The target is OsmE from Pseudomonadaceae, annotated as a DNA-binding transcriptional activator; the sequence here may be just one domain. Its site is a largely helical patch where hydrophobic side chains lie among arginines.

Target sequence: MFKRTLFFIAPLALLIGCSSNVQNPVDRITYRDEPLVRDVETGMTQARVLSIGGEPSRATARTVVPGLCHDYILNRDGKQQPYYVSFDSAGRVDGQGFLTCKQLEENQRNLRR

Starting minibinder, 87 residues: MPNFEGFEVVAELMKIEVDGRTYAVYFLFDEDGEDTLGFALVEDGEERVVAITSFSDISEFEEELRNVGSAAELARIFARILRRVLQ

This is the structural model for those sequences.
């Protein structure tokens, strides 16, 4: 009889967390002084973001919200952390965070369905 | 989300448990753009601000925060900060 060991009560936690990619709160604290994290603001131009953080590792067209998304790699103490900056169709920052552009697209796709 | 009047809310970082109560921890900017933590008591689906502290006011935690490696460790540091601020 294995029924009580096969069904974990933890399924409630899985149900609560099933909808999107989640940023690690540690990253906001440990990377808070990185120029992109500190200085990028909503509404900022693409040229201004490039002056703050340089060329992204990758730039991709957005599909759910029209625009562009930059993937950056932040470096601290030999560790690497993805950071995205997203732009709307007018080329203005409309988001940023400790995810890849791919993860952002996945989150936005999930909200749209 | 609670009302952090005079502050810009950047993100909710996590929820922590302190003495049987749940608190939501927020990263904020004050009106000068300085890094700030906000703590809100979570009860019955409502959040109420109980503490706000700039990072400069908790400088004794700076090295621990810079070097934190896990969410569990961060939660313990935030619990200590909250206790310190509520004294």
């Amino acid at each position: 009889m294995f029924k009580r060991t096969l069904f974990f009560i933890a399924p409630l936690a899985l149900l609560i967390g099933c909808s999107s990619n989640v940023q690690n709160p540690v990253d906001r604290i440990t990377y808070r002084d990185e120029p992109l994290v500190r200085d990028v603001e909503t509404g900022m131009t693409q040229a201004r973001v490039l002056s703050i953080g340089g060329e992204p590792s990758r730039a991709t067209a957005r599909t759910v919200v029209p625009g562009l998304c930059h993937d950056y790699i932040l470096n601290r103490d030999g560790k690497q952390q993805p950071y995205y900056v997203s732009f709307d169709s007018a080329g203005r920052v409309d988001g940023q965070g400790f995810l890849t552009c791919k993860q952002l697209e996945e989150n936005q796709r999930n909200l749209r369905r | 989300m609670p009302n952090f009047e005079g502050f810009e809310v950047v993100a909710e970082l996590m929820k922590i448990e302190v003495d049987g109560r749940t608190y939501a921890v927020y990263f904020l900017f004050d009106e000068d753009g300085e890094d700030t933590l906000g703590f809100a008591l979570v009860e019955d689906g409502e959040e109420r601000v109980v503490a706000i502290t700039s990072f400069s006011d908790i400088s004794e935690f700076e090295e621990e925060l810079r070097n934190v490696g896990s969410a569990a460790e961060l939660a313990r540091i935030f619990a200590r900060i909250l206790r310190r601020v509520l004294q």

Target Pro25, Val26 and Ile29 form the hydrophobic part of the site, accompanied by Gln23, Arg28, Arg32, Asp33, Val37 and Arg38. The binder meets them with side chains from three strands, two helices and its loops. Every structure here, and every gain or loss, is computed rather than measured. Each design is made from the best one so far, the reference, and compared with it.

Given p.Ala71Gly and p.Ala72Glu, both in helix 2, the first design is expected to bind far more weakly than the reference. Binder Ala71 only grazes target Val26, and Ala72 has no consistent partner, yet the variant cannot be placed reliably. Glycine may loosen the helix, but the contacts offer no explanation. The starting design remains the reference.

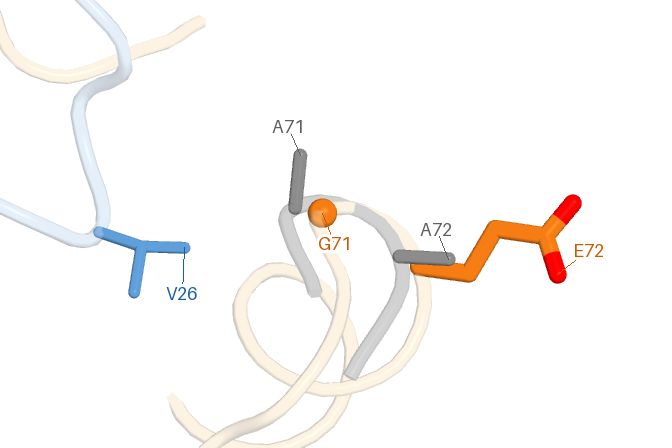
The edits p.Ala71Gly and p.Ala72Glu are laid onto the earlier pose near target Val26, with old side chains gray, new ones orange and target residues blue. Here and below, any dashes link polar atoms that lie close in one sampled model; the discussion ignores those that don't recur across predictions.

With p.Leu13Met, p.Phe29Arg and p.Ala72Glu, predicted affinity improves over the reference. On strand 1, Met13 lies against target Pro25, Arg28 and Ile29 as leucine did, perhaps fitting more easily for being unbranched. On strand 2, Arg29 reaches target Arg38 where phenylalanine had no lasting contact, although its charge sits close to both Arg28 and Arg38. Binder Val10 gains contact with target Arg28, while binder Arg66 loses a backbone hydrogen bond to target Arg76 and binder Phe78 eases off target Ile29.

No single edit can take the credit. Glu72 still has no regular partner, and its tolerance here suggests that glycine was the earlier problem. All three edits pass into the new reference.

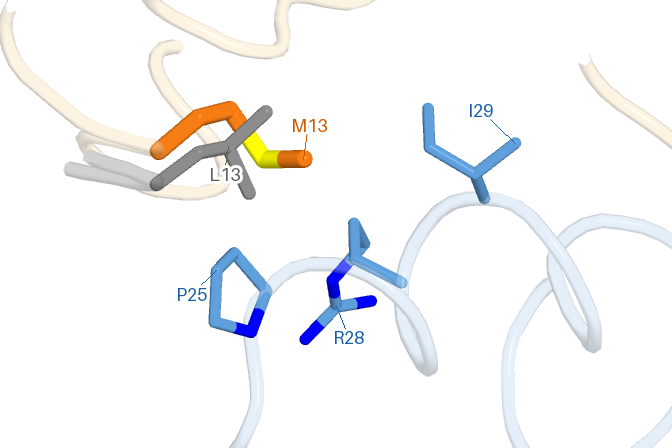
The edit p.Leu13Met is shown with target Pro25, Arg28 and Ile29.

For p.Val10Gln, p.Phe55Leu and p.Leu65Met, the predicted outcome is a large loss of affinity. In the reference, Val10 rests on target Arg28, the loop residue Phe55 on target Ile29 and Arg32, and Leu65 of helix 1 on that same isoleucine. No dependable pose emerges, possibly because the packing around Ile29 loses an aromatic face and changes shape at once. The edits are dropped.

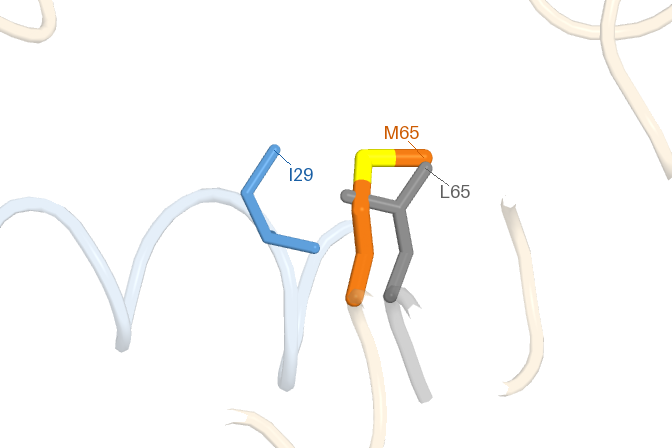
The edit p.Leu65Met is overlaid on the reference pose beside target Ile29.

Set against the reference, p.Phe27Leu with p.Leu65Phe is modelled as far worse. Phe27, on strand 2, spans target Arg28, Ile29 and Arg32, and Leu65 shares the isoleucine. The new contacts are uncertain, but a ring at binder position 65 apparently cannot stand in for one at 27, even though overall composition is unchanged.

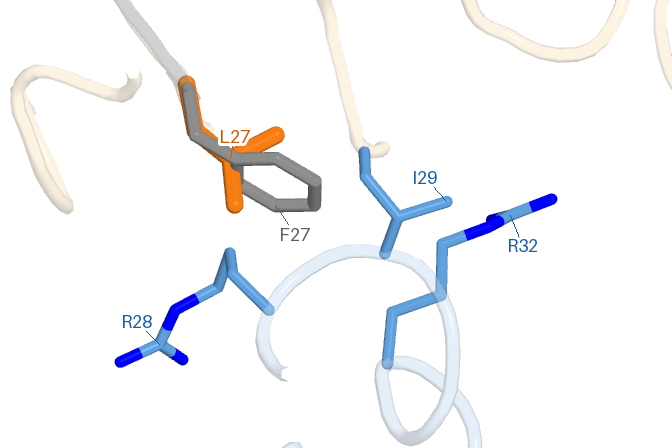
The edit p.Phe27Leu is set on the reference pose with target Arg28, Ile29 and Arg32.

As a result of p.Met13Ile and p.Met14Leu, computed affinity falls sharply. Both strand 1 methionines touch target Pro25 in the reference, and Met13 extends to Arg28 and Ile29. The variant finds no convincing position. Its replacements are still hydrophobic, so the likelier difficulty is that shorter, branched side chains follow this surface less well.

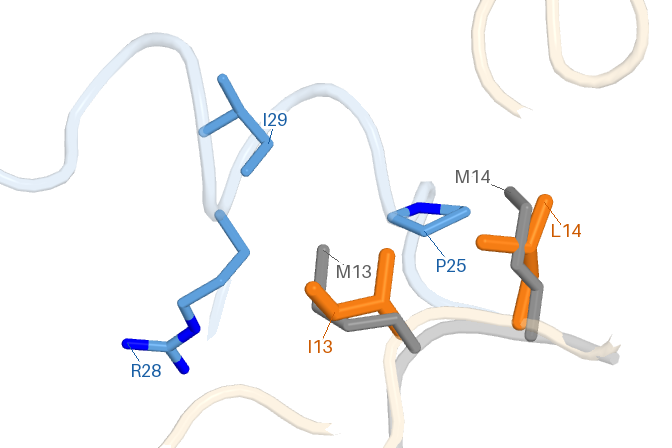
The edits p.Met13Ile and p.Met14Leu are superimposed on the reference pose by target Pro25, Arg28 and Ile29.

Given p.Phe27Trp, p.Asp35Gly and p.Leu65Val, the design is expected to fall well short of the reference. Asp35, on strand 3, forms salt bridges with target Arg32 and Arg38 despite the nearby negative charge of target Asp33. Glycine cannot supply these, and the other edits enlarge one neighbour of target Ile29 while shrinking another. Any of these changes could account for the unresolved pose.

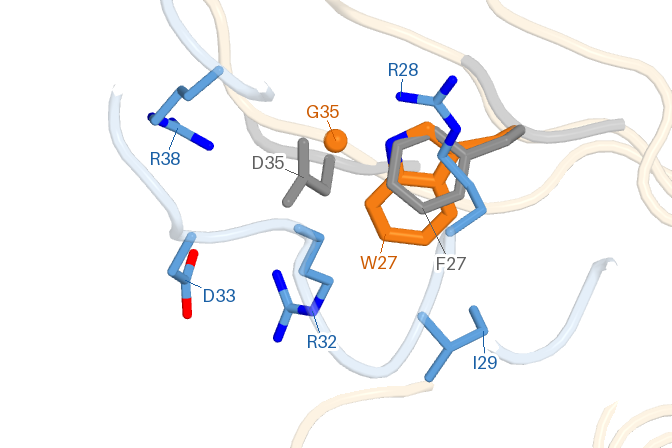
The edits p.Phe27Trp and p.Asp35Gly appear on the reference pose with target Arg28, Ile29, Arg32, Asp33 and Arg38.

With p.Val10Gln and p.Met13Asp, predicted affinity is greatly diminished. Both original side chains contact target Arg28, so an aspartate might seem attractive. But Met13 also covers target Pro25 and Ile29, and a short carboxylate there would probably shed water with little in return. That remains an inference, since the variant has no trustworthy placement.

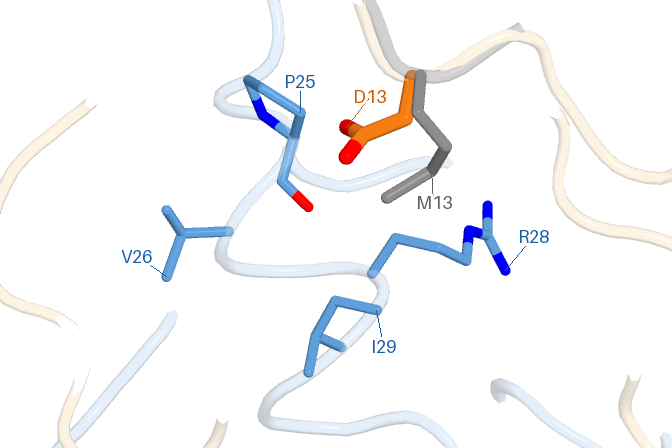
The edit p.Met13Asp is laid onto the reference pose among target Pro25, Val26, Arg28 and Ile29.

For p.Ala11Ser and p.Asp35Gly, the prediction is a steep loss of affinity. Ala11, on strand 1, merely brushes target Arg28, whereas Asp35 pairs with target Arg32 and Arg38. The binding geometry becomes unclear. Losing the salt bridges and putting a flexible glycine into a strand is the more plausible cause, though the serine cannot be cleared.

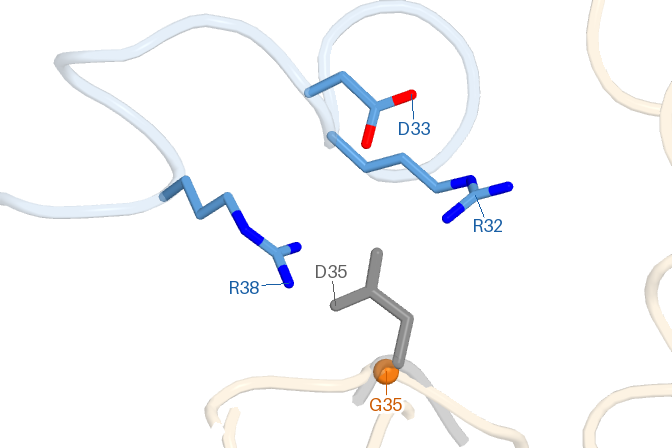
The edit p.Asp35Gly is overlaid on the reference pose facing target Arg32, Asp33 and Arg38.

Compared with the reference, the design carrying p.Ala11Glu, p.Arg29Ile and p.Phe55Trp is computed to be much worse. On charge alone it looks reasonable, adding an acid near target Arg28 and removing a positive charge beside target Arg28 and Arg38. However, it gives up binder Arg29's packing, and tryptophan may be too bulky where Phe55 meets target Ile29 and Arg32. With no settled pose, the contacts cannot separate these effects.

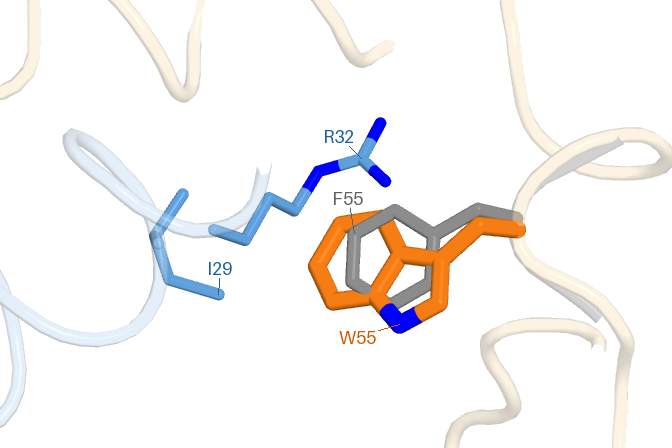
The edit p.Phe55Trp is drawn on the reference pose with target Ile29 and Arg32.

Following p.Phe27Trp and p.Leu65Ile, modelled affinity drops heavily. Both positions border target Ile29 in the reference, and the variant has no well-defined binding mode. A larger ring could crowd the site, and a beta-branched residue could sit poorly in helix 1. Hydrophobicity alone seems insufficient for this pair.

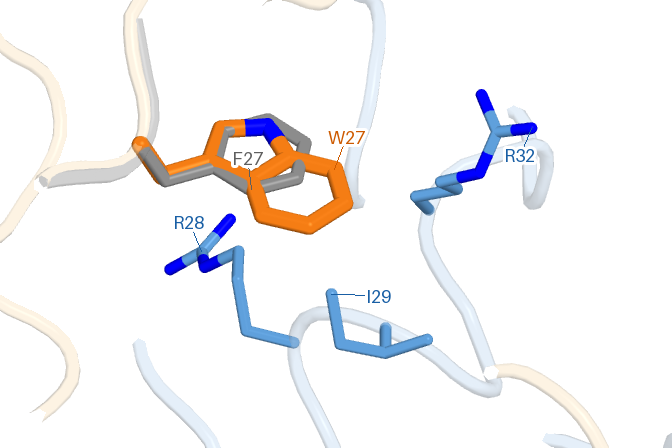
The edit p.Phe27Trp is placed on the reference pose against target Arg28, Ile29 and Arg32.

Given p.Asp35Pro, p.Arg66Trp and p.Phe78Val, binding is expected to be far weaker than the reference's. The helical residues Arg66 and Phe78 only skim target Arg76 and Ile29, respectively. Proline removes the charge that pairs with target Arg32 and Arg38 and may distort strand 3, while shrinking Phe78 could disturb the binder's own packing. Where the variant would sit is uncertain.

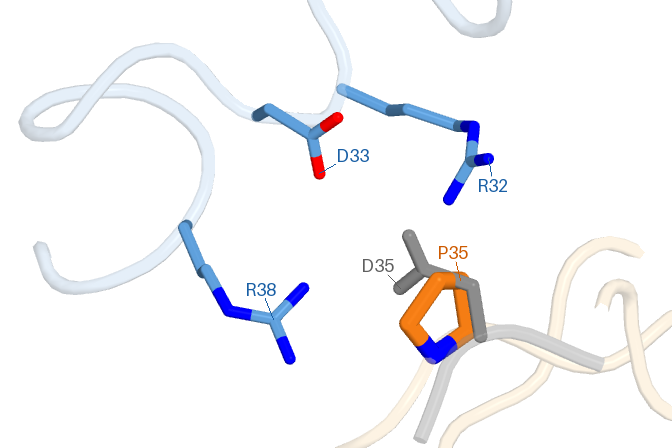
The edit p.Asp35Pro is superimposed on the reference pose near target Arg32, Asp33 and Arg38.

With p.Arg66Thr and p.Ala71Ser, predicted affinity is much reduced. Arg66 has only a glancing contact with target Arg76, as Ala71 has with target Pro25 and Val26, so contacts do little to explain why the pose becomes unreliable. Both replacements favor helices less than the originals, which may contribute.

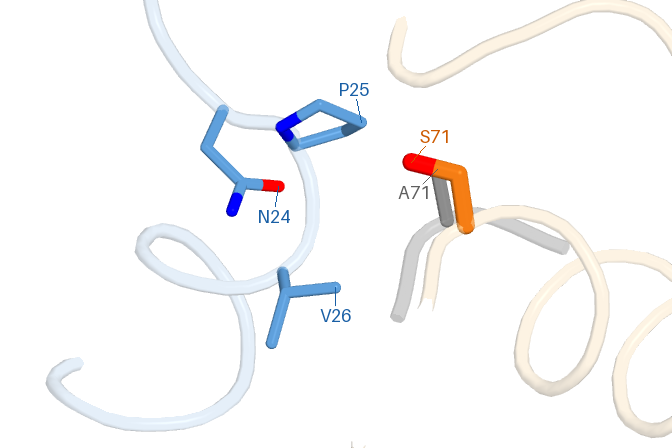
The edit p.Ala71Ser is set on the reference pose beside target Asn24, Pro25 and Val26.

For p.Arg29Lys, p.Phe55Tyr and p.Ala71His, the computed outcome is a large loss. Lysine keeps the charge near target Arg38 but lacks arginine's flat guanidinium group. Tyrosine adds a hydroxyl to the ring lying on target Ile29 and Arg32, and histidine adds bulk beside target Pro25 and Val26. Each could spoil the fit, and there is no credible complex to show which does.

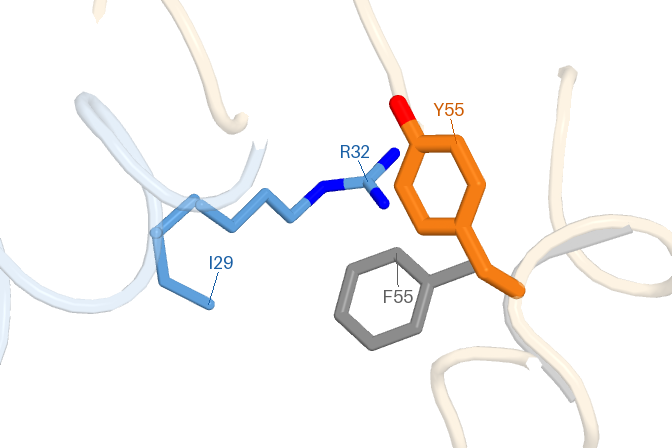
The edit p.Phe55Tyr is overlaid on the reference pose with target Ile29 and Arg32.

Against the reference, p.Val10Glu, p.Phe55Trp and p.Val68Glu together are predicted to be far worse. Val10 leans on target Arg28, and the loop residue Val68 lies at the edge of target Val26, a poor partner for a charge. The variant's placement is doubtful. Every design that alters binder Phe55 has fared badly, suggesting a close fit to target Ile29 and Arg32, although other edits always come along.

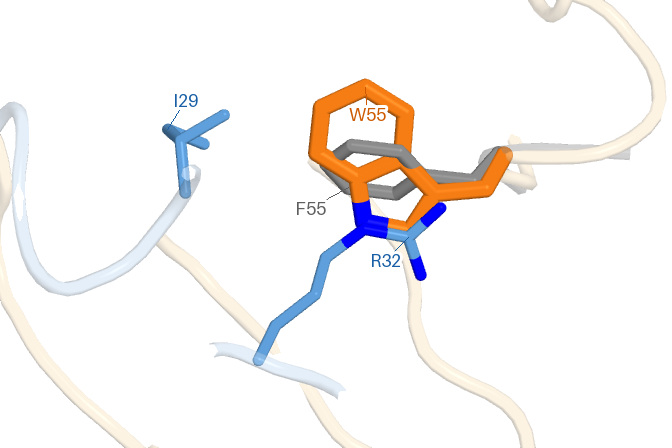
The edit p.Phe55Trp from this design is laid onto the reference pose by target Ile29 and Arg32.

As a result of p.Met1Ser and p.Ala11Glu, predicted affinity increases. Where alanine hardly reached target Arg28, Glu11 lies along it, forms a salt bridge with it and hydrogen-bonds to target Gln23. The pose shifts, and binder Val10 and Met14 give up their packing against target Arg28 and Pro25, respectively. Position 1 has no persistent target contact before or after, so the glutamate is the likelier contributor, though it is not isolated. Its earlier poor showing probably reflects the accompanying edits at binder positions 29 and 55. This design becomes the reference.

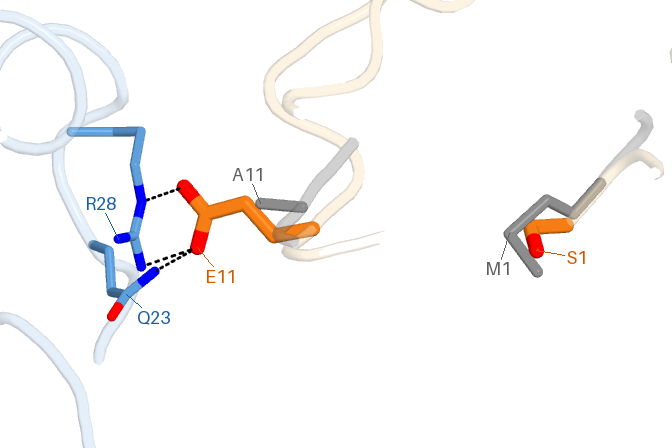
The edits p.Ala11Glu and p.Met1Ser are shown with target Gln23 and Arg28.

Given p.Asn3Ser, p.Glu11Ala and p.Met13Leu, the design is expected to fall far below this new reference. Position 3 engages the target in neither form. Ala11 loses the interactions with target Gln23 and Arg28, and Leu13 keeps target Pro25 but no longer reaches Arg28 or Ile29. The binder shifts, and its Val68 and Ala71 lose their packing with target Val26 and Pro25. The paired reversions on strand 1 plausibly explain the loss, and the reference stands.

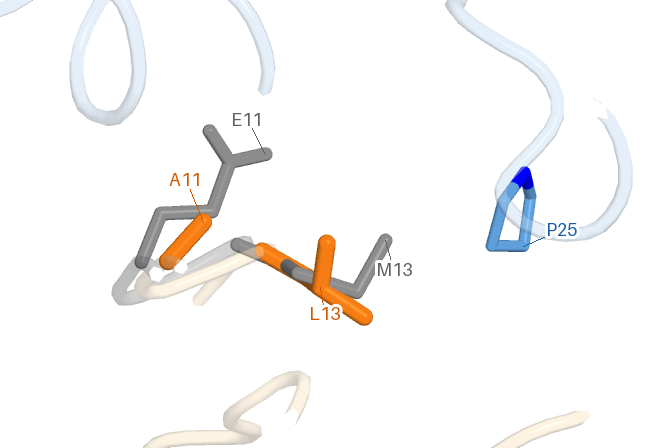
The edits p.Met13Leu and p.Glu11Ala are shown near target Pro25, with the old binder laid onto the new pose.

The best design overall carries p.Met1Ser, p.Ala11Glu, p.Leu13Met, p.Phe29Arg and p.Ala72Glu. It is predicted to bind far better than the start, and its interface is modelled with confidence.

Final sequence: SPNFEGFEVVEEMMKIEVDGRTYAVYFLRDEDGEDTLGFALVEDGEERVVAITSFSDISEFEEELRNVGSAEELARIFARILRRVLQ

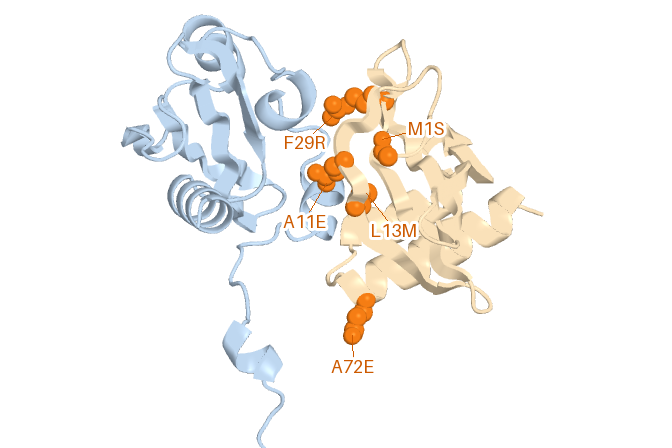
The whole final complex has the target in pale blue and the binder in pale orange, with side chains that differ from the start as orange spheres.

The predictions favor a closely fitted hydrophobic cover over target Pro25, Val26 and Ile29. On the binder, that means a flexible methionine at 13, phenylalanines at 27 and 55, and leucines at 65 and 74, with Val68 and a small Ala71 alongside. They also favor acids placed to meet the target's arginines: binder Glu11 for target Arg28 and Gln23, and binder Asp35 for target Arg32. Binder Arg29 is accommodated despite a neighbouring positive charge, while Ser1 and Glu72 may simply be passengers.

The predictions disfavor resizing the aromatic rings, reshaping Leu65, putting a branched or acidic residue at 13, removing either acid, and replacing Ala71. Because these edits all come in combinations, and Leu74 is never varied, the overall pattern is better supported than any one preference: preserve the shape of the packing around target Ile29, and add complementary charge at its edge.